# Fitting a minibinder to the strand and helices of DnaJ

A tryptophan on a loop stood out in this binding site, which also took in an exposed β-strand edge and a methionine-bearing helix. The target was the molecular chaperone DnaJ from the Telluria group, possibly a single domain of it, and the binder was a 63-residue minibinder. However plausible they seem, all structures and binding effects here were computed, not measured.

Target sequence: MKRFAIPLAAALTLAGAAHAQAQSADAPRPLGYTRVADALSALQKAPDAKVTHPDGWTVITVPKPELAVWSFVPKEHDAYPAVVRRLIRKTDKGTFVEMKVLCEAKQEPCRKLALQFQQMTAQMQQALAR

Starting binder: MSDEEEEEEIEEEEENNGGGVTYFFYFRTRIESGLSEEELAEIMETTATFSEFLKALRKVAKQ

Modelled complex:
Amino acid sequence: MKRFAIPLAAALTLAGAAHAQAQSADAPRPLGYTRVADALSALQKAPDAKVTHPDGWTVITVPKPELAVWSFVPKEHDAYPAVVRRLIRKTDKGTFVEMKVLCEAKQEPCRKLALQFQQMTAQMQQALAR
Amino acid sequence: MSDEEEEEEIEEEEENNGGGVTYFFYFRTRIESGLSEEELAEIMETTATFSEFLKALRKVAKQ
Repeated sequence: MKRFAIPLAAALTLAGAAHAQAQSADAPRPLGYTRVADALSALQKAPDAKVTHPDGWTVITVPKPELAVWSFVPKEHDAYPAVVRRLIRKTDKGTFVEMKVLCEAKQEPCRKLALQFQQMTAQMQQALAR
Repeated sequence: MSDEEEEEEIEEEEENNGGGVTYFFYFRTRIESGLSEEELAEIMETTATFSEFLKALRKVAKQ
């Protein structure tokens, strides 16, 4: 019995990658950029975007279609250039913060940035759930 | 022990673009909060650094 016929359906799954993944309601939202400078330029020009500069960071809030907060590290940051997107996903299974990081620095500073934001999100959840 | 403090799963991906390496990270966490989406946005957009975030959380936690 060759119950391993699955590989054919996965058929290099390259076919699945284009649109099958996009069909999942739980699939991560694509970041939409591969360069931090491109994200910064585009988001600063977005008509509904709100831009703030806490502690020298550039933070851009895009309210629709799903609330997204884009945090760009300042030039002095070890992970520069980098951006963290925190996206609010409201689903029938609950509300989630979906975080994606794009980082063009060295691996260790990039990892530390991602871990720090993960900790911030977890602490926010704990404090507010009370 | 320390792995309990790191129960989060961060997915990391690396992309070589000829001119350098770019890192992508992904993480998702459930929020069980009584705050509106607007209130959540206000906290996130006014606190970009860890230290400012902790200050904001301490203020909310004291209420």

Binder residues 23 to 31 paired through their backbone with the target strand running from Thr95 to Cys103. The binder's first helix lay against target Val69, Arg86 and Ile88, the following loop met Trp57, and the second helix faced Met120 and Met124. Each step applied edits to the working design, the best binder so far.

## The paired strand and its flanks

For the I31L+L57H variant, predicted binding was on par with the starting design's. Binder Leu31 kept the backbone hydrogen bond to target Thr95 and extended its packing to Thr95, Phe96 and Leu128. In the second helix, His57 gave up leucine's contact with target Met124. Gain and loss may have cancelled, and neither edit was kept.

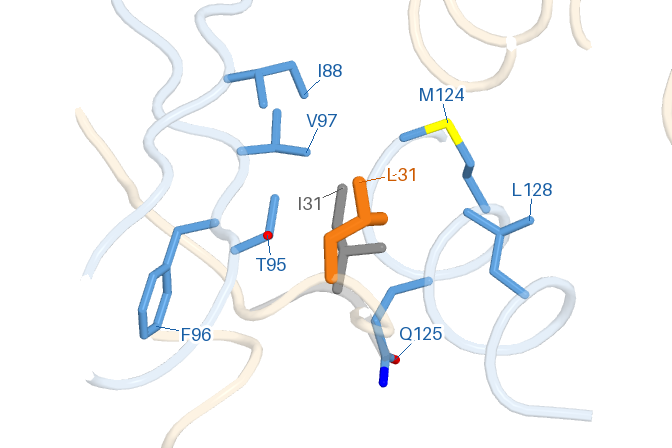
I31L near target Thr95, Phe96, Val97 and Leu128, with the old side chain gray, the new one orange and target residues blue. Throughout, dashed lines are the polar contacts of just the one model drawn; some don't hold up in repeat predictions, and the text doesn't count them.

Modelled binding by E12Y+Y23I+F24W trailed that of the working design. Binder Glu12 had formed a salt bridge with target Arg111, Tyr23 had rested on Gln107 and Cys110, and Phe24 on Leu102. The variant could not be placed reliably, so its contacts offered no explanation.

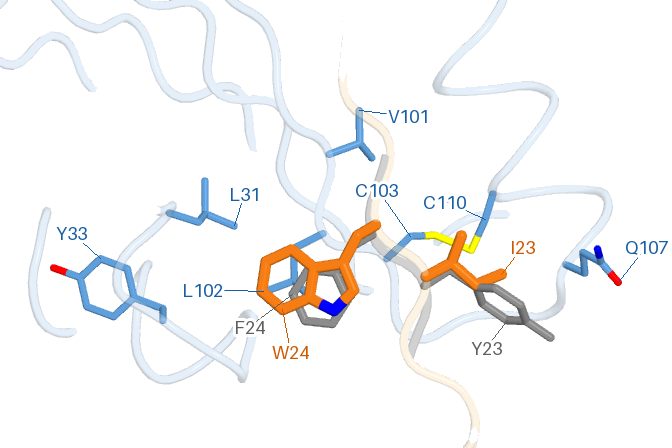
Y23I+F24W near target Leu102, Cys103, Gln107 and Cys110.

Following F25K+T49Y, the complex was predicted to be less stable. Binder Phe25 had packed against target Val101, Cys110, Arg111 and Ala114, whereas lysine reached only Val101 and Ala114. A flexible, charged chain was probably a poor substitute for a ring here. Binder Tyr49 also lost threonine's hydrogen bond to target Asp55 and its packing on Trp57.

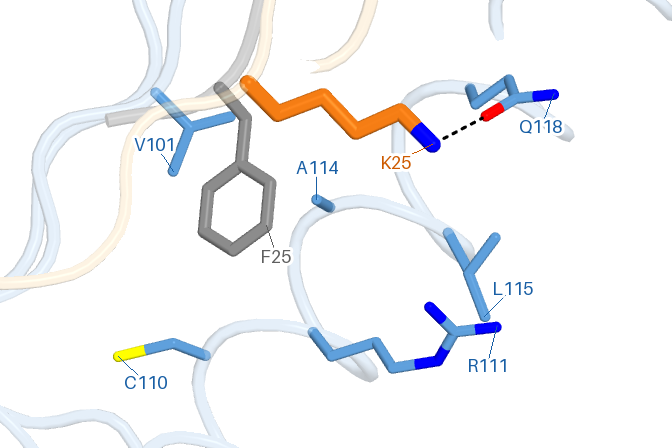
F25K among target Val101, Cys110, Arg111 and Ala114.

With F25M+E32Q+L57N, the binder was expected to grip the target worse. Its Met25 was uncharged but missed target Cys110 and Arg111 just as lysine had, suggesting that shape mattered as well as hydrophobicity. Binder Asn57 lost target Met124, while position 32 stayed peripheral.

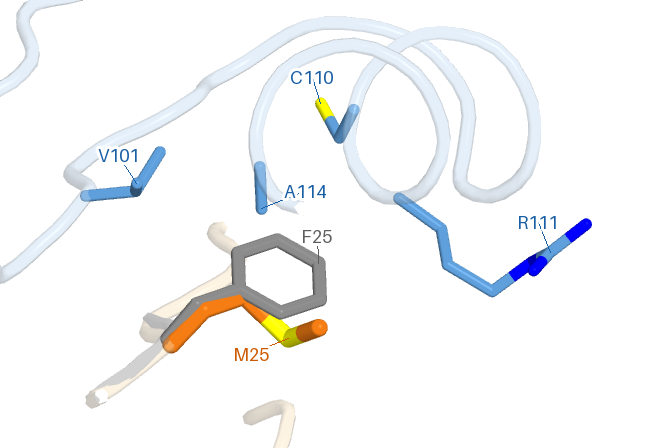
F25M beside target Val101, Cys110, Arg111 and Ala114.

For E12Y+R28Y+I31T, computed binding was weaker than the working design's. Binder Tyr12 kept a hydrogen bond to target Gln107 but lost the Arg111 salt bridge. Binder Tyr28 packed on target Pro28 and Glu98 in place of arginine's salt bridge to Glu98, and Thr31 lost the backbone bond to target Thr95. The whole binder shifted, making the causes hard to separate.

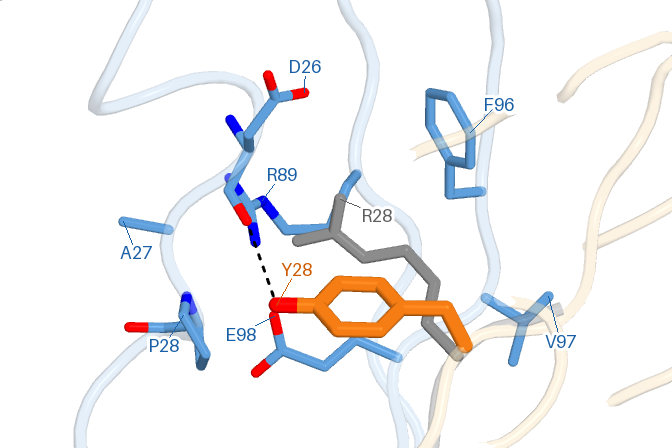
R28Y near target Asp26, Pro28, Phe96 and Glu98.

Predicted binding by F25L+T47I+A48S fell short of the working design's. The edits removed the binder's Phe25 ring, enlarged a loop residue near target Arg86, and made polar the alanine that touched target Trp57. No dependable arrangement emerged to show which mattered.

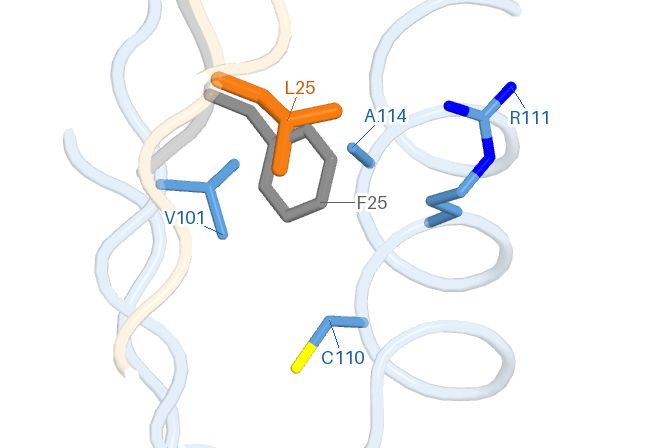
F25L near target Val101, Cys110, Arg111 and Ala114.

## The target's helical face and nearby loops

After Y23L+A48F+F53E, the modelled complex was less stable. Binder Leu23 preserved tyrosine's contacts, and Phe48 reached beyond target Trp57 to Pro54 and Asp55. Binder Glu53, however, only grazed the target helix where phenylalanine had packed on Met120, Gln123 and Met124. A charge facing those methionines was a plausible cost.

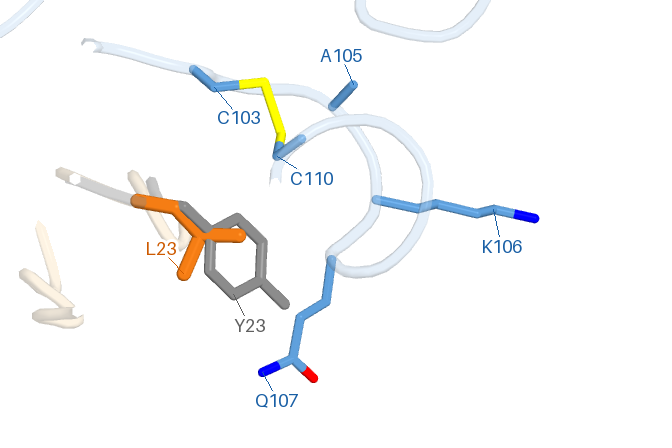
Y23L beside target Cys103, Gln107 and Cys110.

With T29F+M44L+T49S, the binder was predicted to hold the target better. Binder Thr29 had packed only on target Thr121. Phenylalanine kept the backbone bond to Val97 and spread across Val97, Met99, Gln118, Thr121, Ala122 and Gln125, apparently filling space between the target's strand and helix. Binder Leu44 retained methionine's contacts, while Ser49 let go of target Asp55 and Trp57. The ring was the likeliest contributor, though it was not tested alone. All three edits entered the working design.

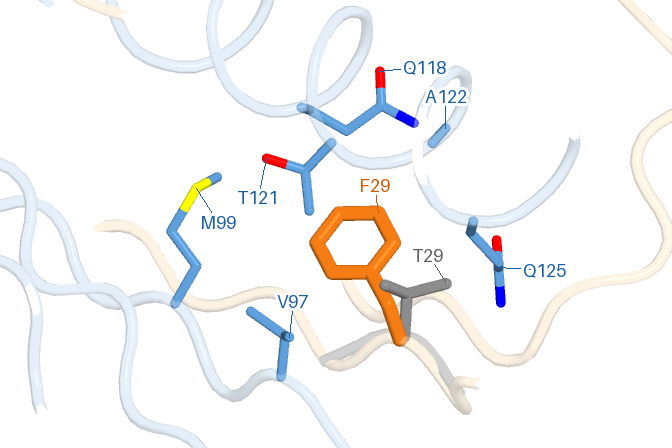
T29F among target Val97, Met99, Gln118, Thr121, Ala122 and Gln125.

The V21Y+E37Y variant was expected to bind more weakly than this new working design. Binder position 21 remained marginal, and Tyr37 added packing on target Leu67 and Ile88. Removing a negative charge beside target Lys90 may have hurt, as may binder Phe29's lost contact with target Gln125.

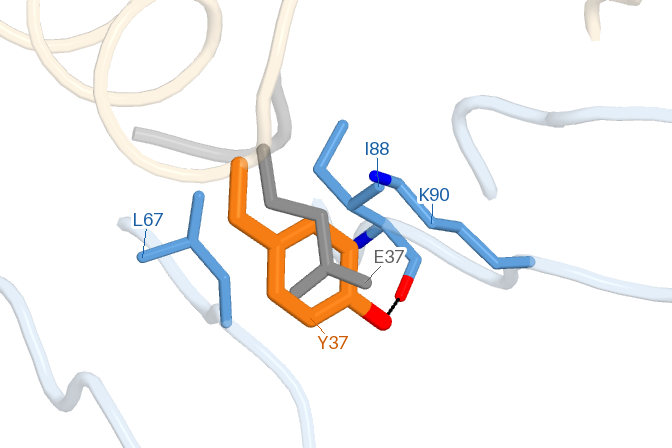
E37Y beside target Leu67, Ile88 and Lys90.

Computed binding by Y23L+S33Y+L57I lagged far behind the working design's. The edits shrank the binder side chain on target Gln107 and Cys110, added bulk near Leu128, and put a β-branched residue, less suited to helices, where leucine had met Gln123 and Met124. The binder's placement was too uncertain to identify a cause.

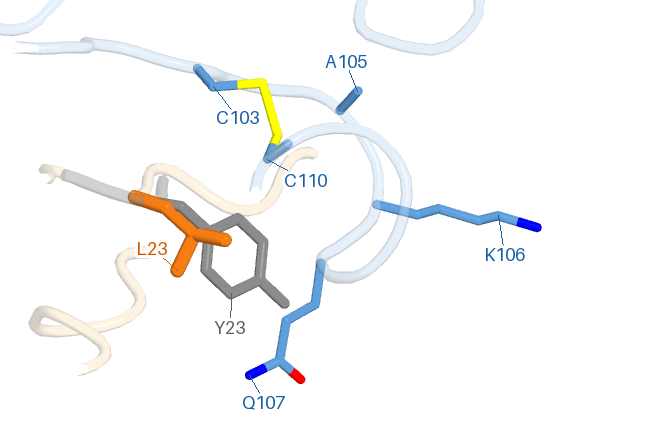
Y23L near target Cys103, Gln107 and Cys110.

Following E32Y+V60W+A61Y, predicted stability dropped. Binder Tyr32 touched target Ala129 as glutamate had, and Trp60, like valine, found no lasting partner. Binder Tyr61 added a hydrogen bond to the backbone of target Ala127 and packing on Arg130, but Phe27 lost target Ala114. These contacts did not clearly explain the decline.

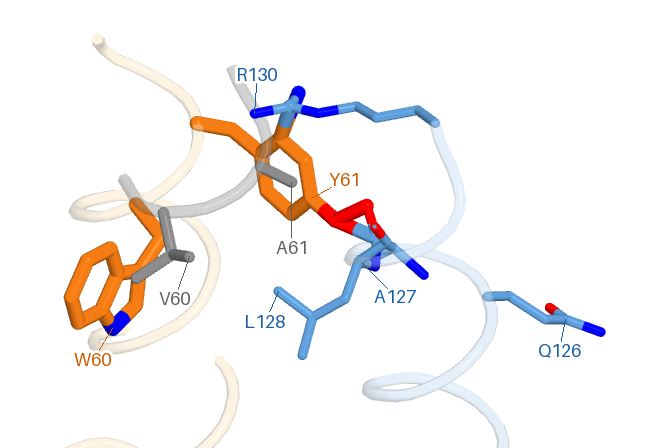
A61Y+V60W near target Ala127, Leu128 and Arg130.

With T22V+F53L+A61L, the modelled grip improved. Binder Val22 added target Glu104 to threonine's contact with Leu102, and Leu53 stayed on Met120. Binder Leu61 packed on target Leu128, where alanine had touched Ala127, while Phe50 gained target Gln119 and Gln123. Better hydrophobic packing along the helix may have helped, and the set was carried forward.

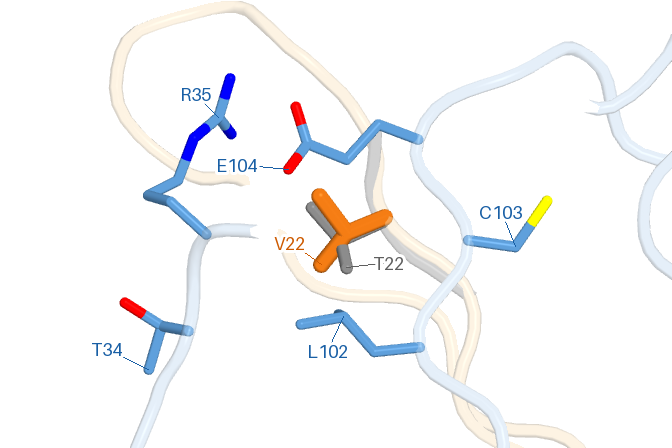
T22V beside target Leu102, Cys103 and Glu104.

For E12Y+I43F, we'd expect much weaker binding than the working design's. Binder Tyr12 made no persistent contact, forfeiting glutamate's bonds to target Gln107 and Arg111. Binder Phe43 reached target Leu128 as well as Met124, but Phe50 lost target Gln119 and Gln123, and Ala48 lost Trp57. The larger ring may have disturbed the neighboring packing.

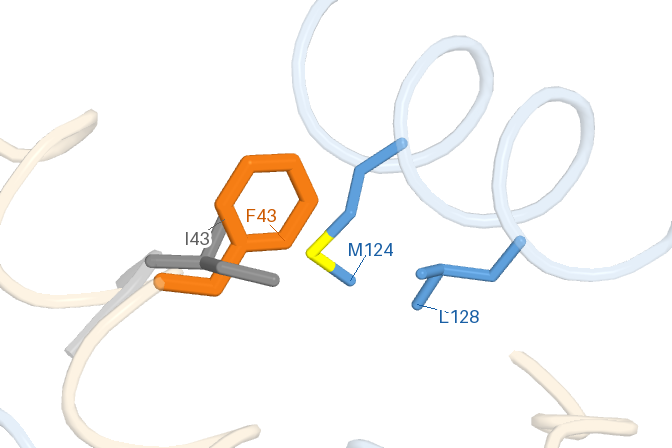
I43F against target Met124 and Leu128.

Predicted binding by F25L+R28Y+F50L trailed the working design's. Binder Leu25 touched only target Ala114 and lost even the backbone bond to Val101, while Leu50 gave up target Gln119 and Met120. Binder Tyr28 gained hydrogen bonds to target Arg89 and Glu98, which apparently could not offset the lost aromatic packing.

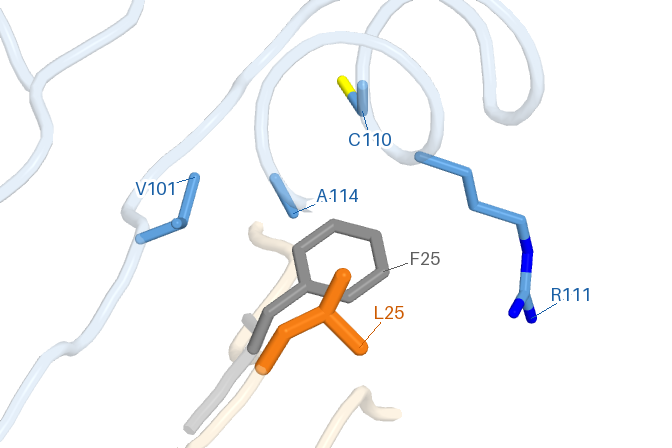
F25L near target Val101, Cys110, Arg111 and Ala114.

## Around the target's Trp57 and Met120

Following V21E+T47G, the complex was computed to be more stable. Binder Glu21, like valine, barely reached the target. Binder Gly47 surrendered threonine's hydrogen bond to target Arg86, yet neighboring Ala48 gained contact with target Phe117. Glycine's small size and backbone freedom may have let the loop settle closer. Both edits were kept.

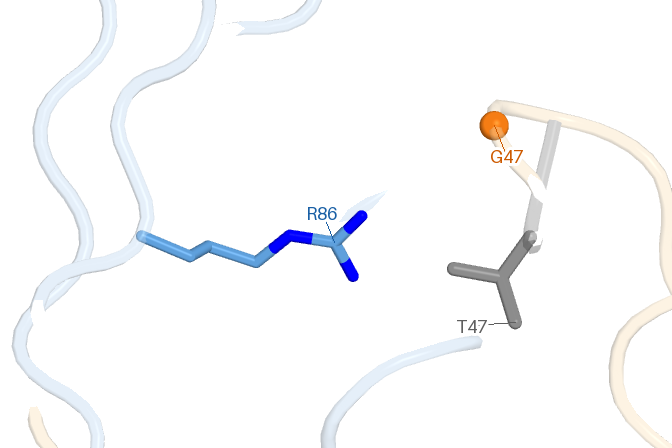
T47G beside target Arg86.

With A48L+L54K, the binder was expected to grip better still. Its Leu48 kept alanine's packing on target Trp57 and Phe117 and added Pro54, although a backbone hydrogen bond to Gln116 disappeared. Leucine probably suited this ring-lined patch, whereas serine and phenylalanine had appeared only in sets predicted to bind worse. Binder position 54 had no regular target contact before or after. The pair joined the working design.

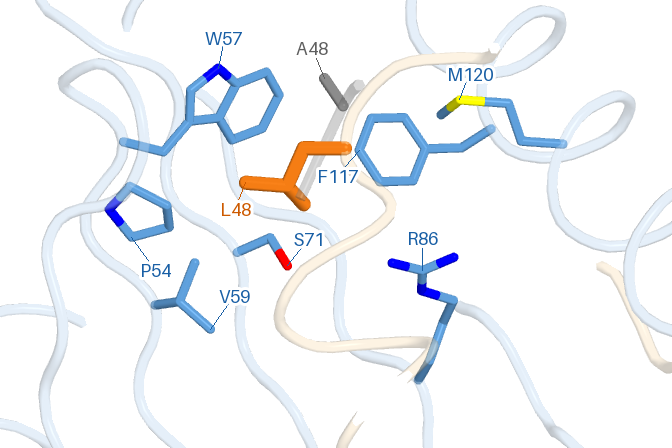
A48L among target Pro54, Trp57 and Phe117.

For E8N+L53K, predicted binding was far weaker than the working design's. Binder position 8 stayed clear of the target. Binder Lys53 still touched target Met120 but lost Gln123, and nearby Phe50 lost target Gln119. As with glutamate earlier, a charge at position 53 seemed ill suited to the methionine surface.

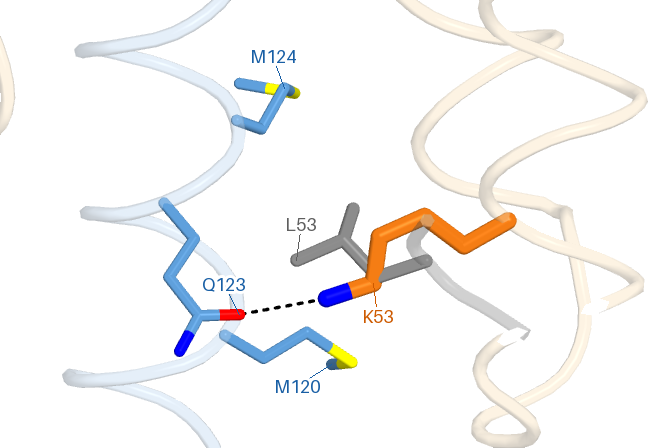
L53K near target Met120, Gln123 and Met124.

## The rim of the interface

Modelled binding by N16I+E32K resembled the working design's. Binder position 16 had no stable contact either way, and position 32 merely brushed target Leu128 and Ala129, which probably explained why reversing its charge mattered little. Neither edit was adopted.

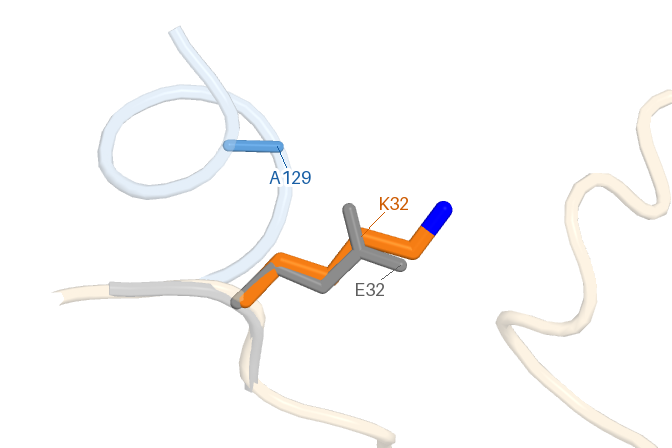
E32K near target Ala129.

After E5D+R28Y+E32N, the predicted complex was about equally stable. Binder Tyr28 added target Glu98 to arginine's packing on Phe96, while positions 5 and 32 contributed little before or after. This hinted that Tyr28 had not been the main liability in its earlier sets. The working design stood unchanged.

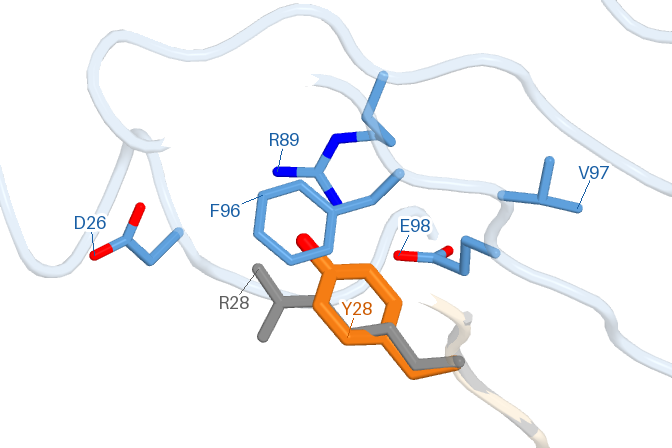
R28Y beside target Phe96 and Glu98.

## What this target wants from a binder

The best design carried V21E+T22V+T29F+M44L+T47G+A48L+T49S+F53L+L54K+A61L. It was predicted to bind far better than the starting design, with a confidently modelled interface.

Final binder: MSDEEEEEEIEEEEENNGGGEVYFFYFRFRIESGLSEEELAEILETGLSFSELKKALRKVLKQ

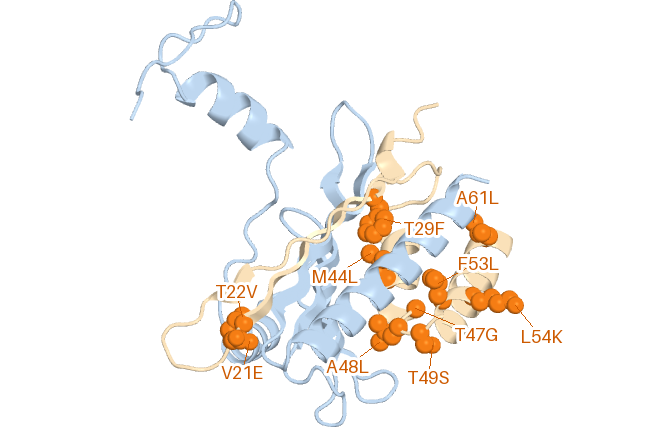
The whole final complex, with the target pale blue, the binder pale orange and side chains that differ from the start as orange spheres.

The predictions favored a binder strand paired with target Thr95 to Cys103 and rich in aromatic side chains. Binder Phe25 covered target Val101, Cys110, Arg111 and Ala114, Phe27 lay on Met99, and Phe29 bridged Val97 and the helix around Thr121. Every set that replaced binder Phe25 or Tyr23 was predicted to bind worse, as was every set containing E12Y, although Glu12 was not among the final contacts.

Beyond the strand, the predictions favored medium-sized hydrophobic side chains: binder Leu44 on target Val69, Ile88 and Met124, Leu48 on Trp57 and Phe117, Leu53 on Met120, Leu57 on Met124, and Leu61 on Leu128. The favored design also had glycine at binder position 47, Phe50 against target Met120, and glutamates at 37 and 45 beside target Lys90 and Lys50.

The predictions argued against charges at binder positions 25 and 53, and against aromatic bulk at 37, 43 or the binder's C-terminal end, while position 32 appeared tolerant. Because edits always came in groups, these preferences remained inferences, best supported where several variants agreed.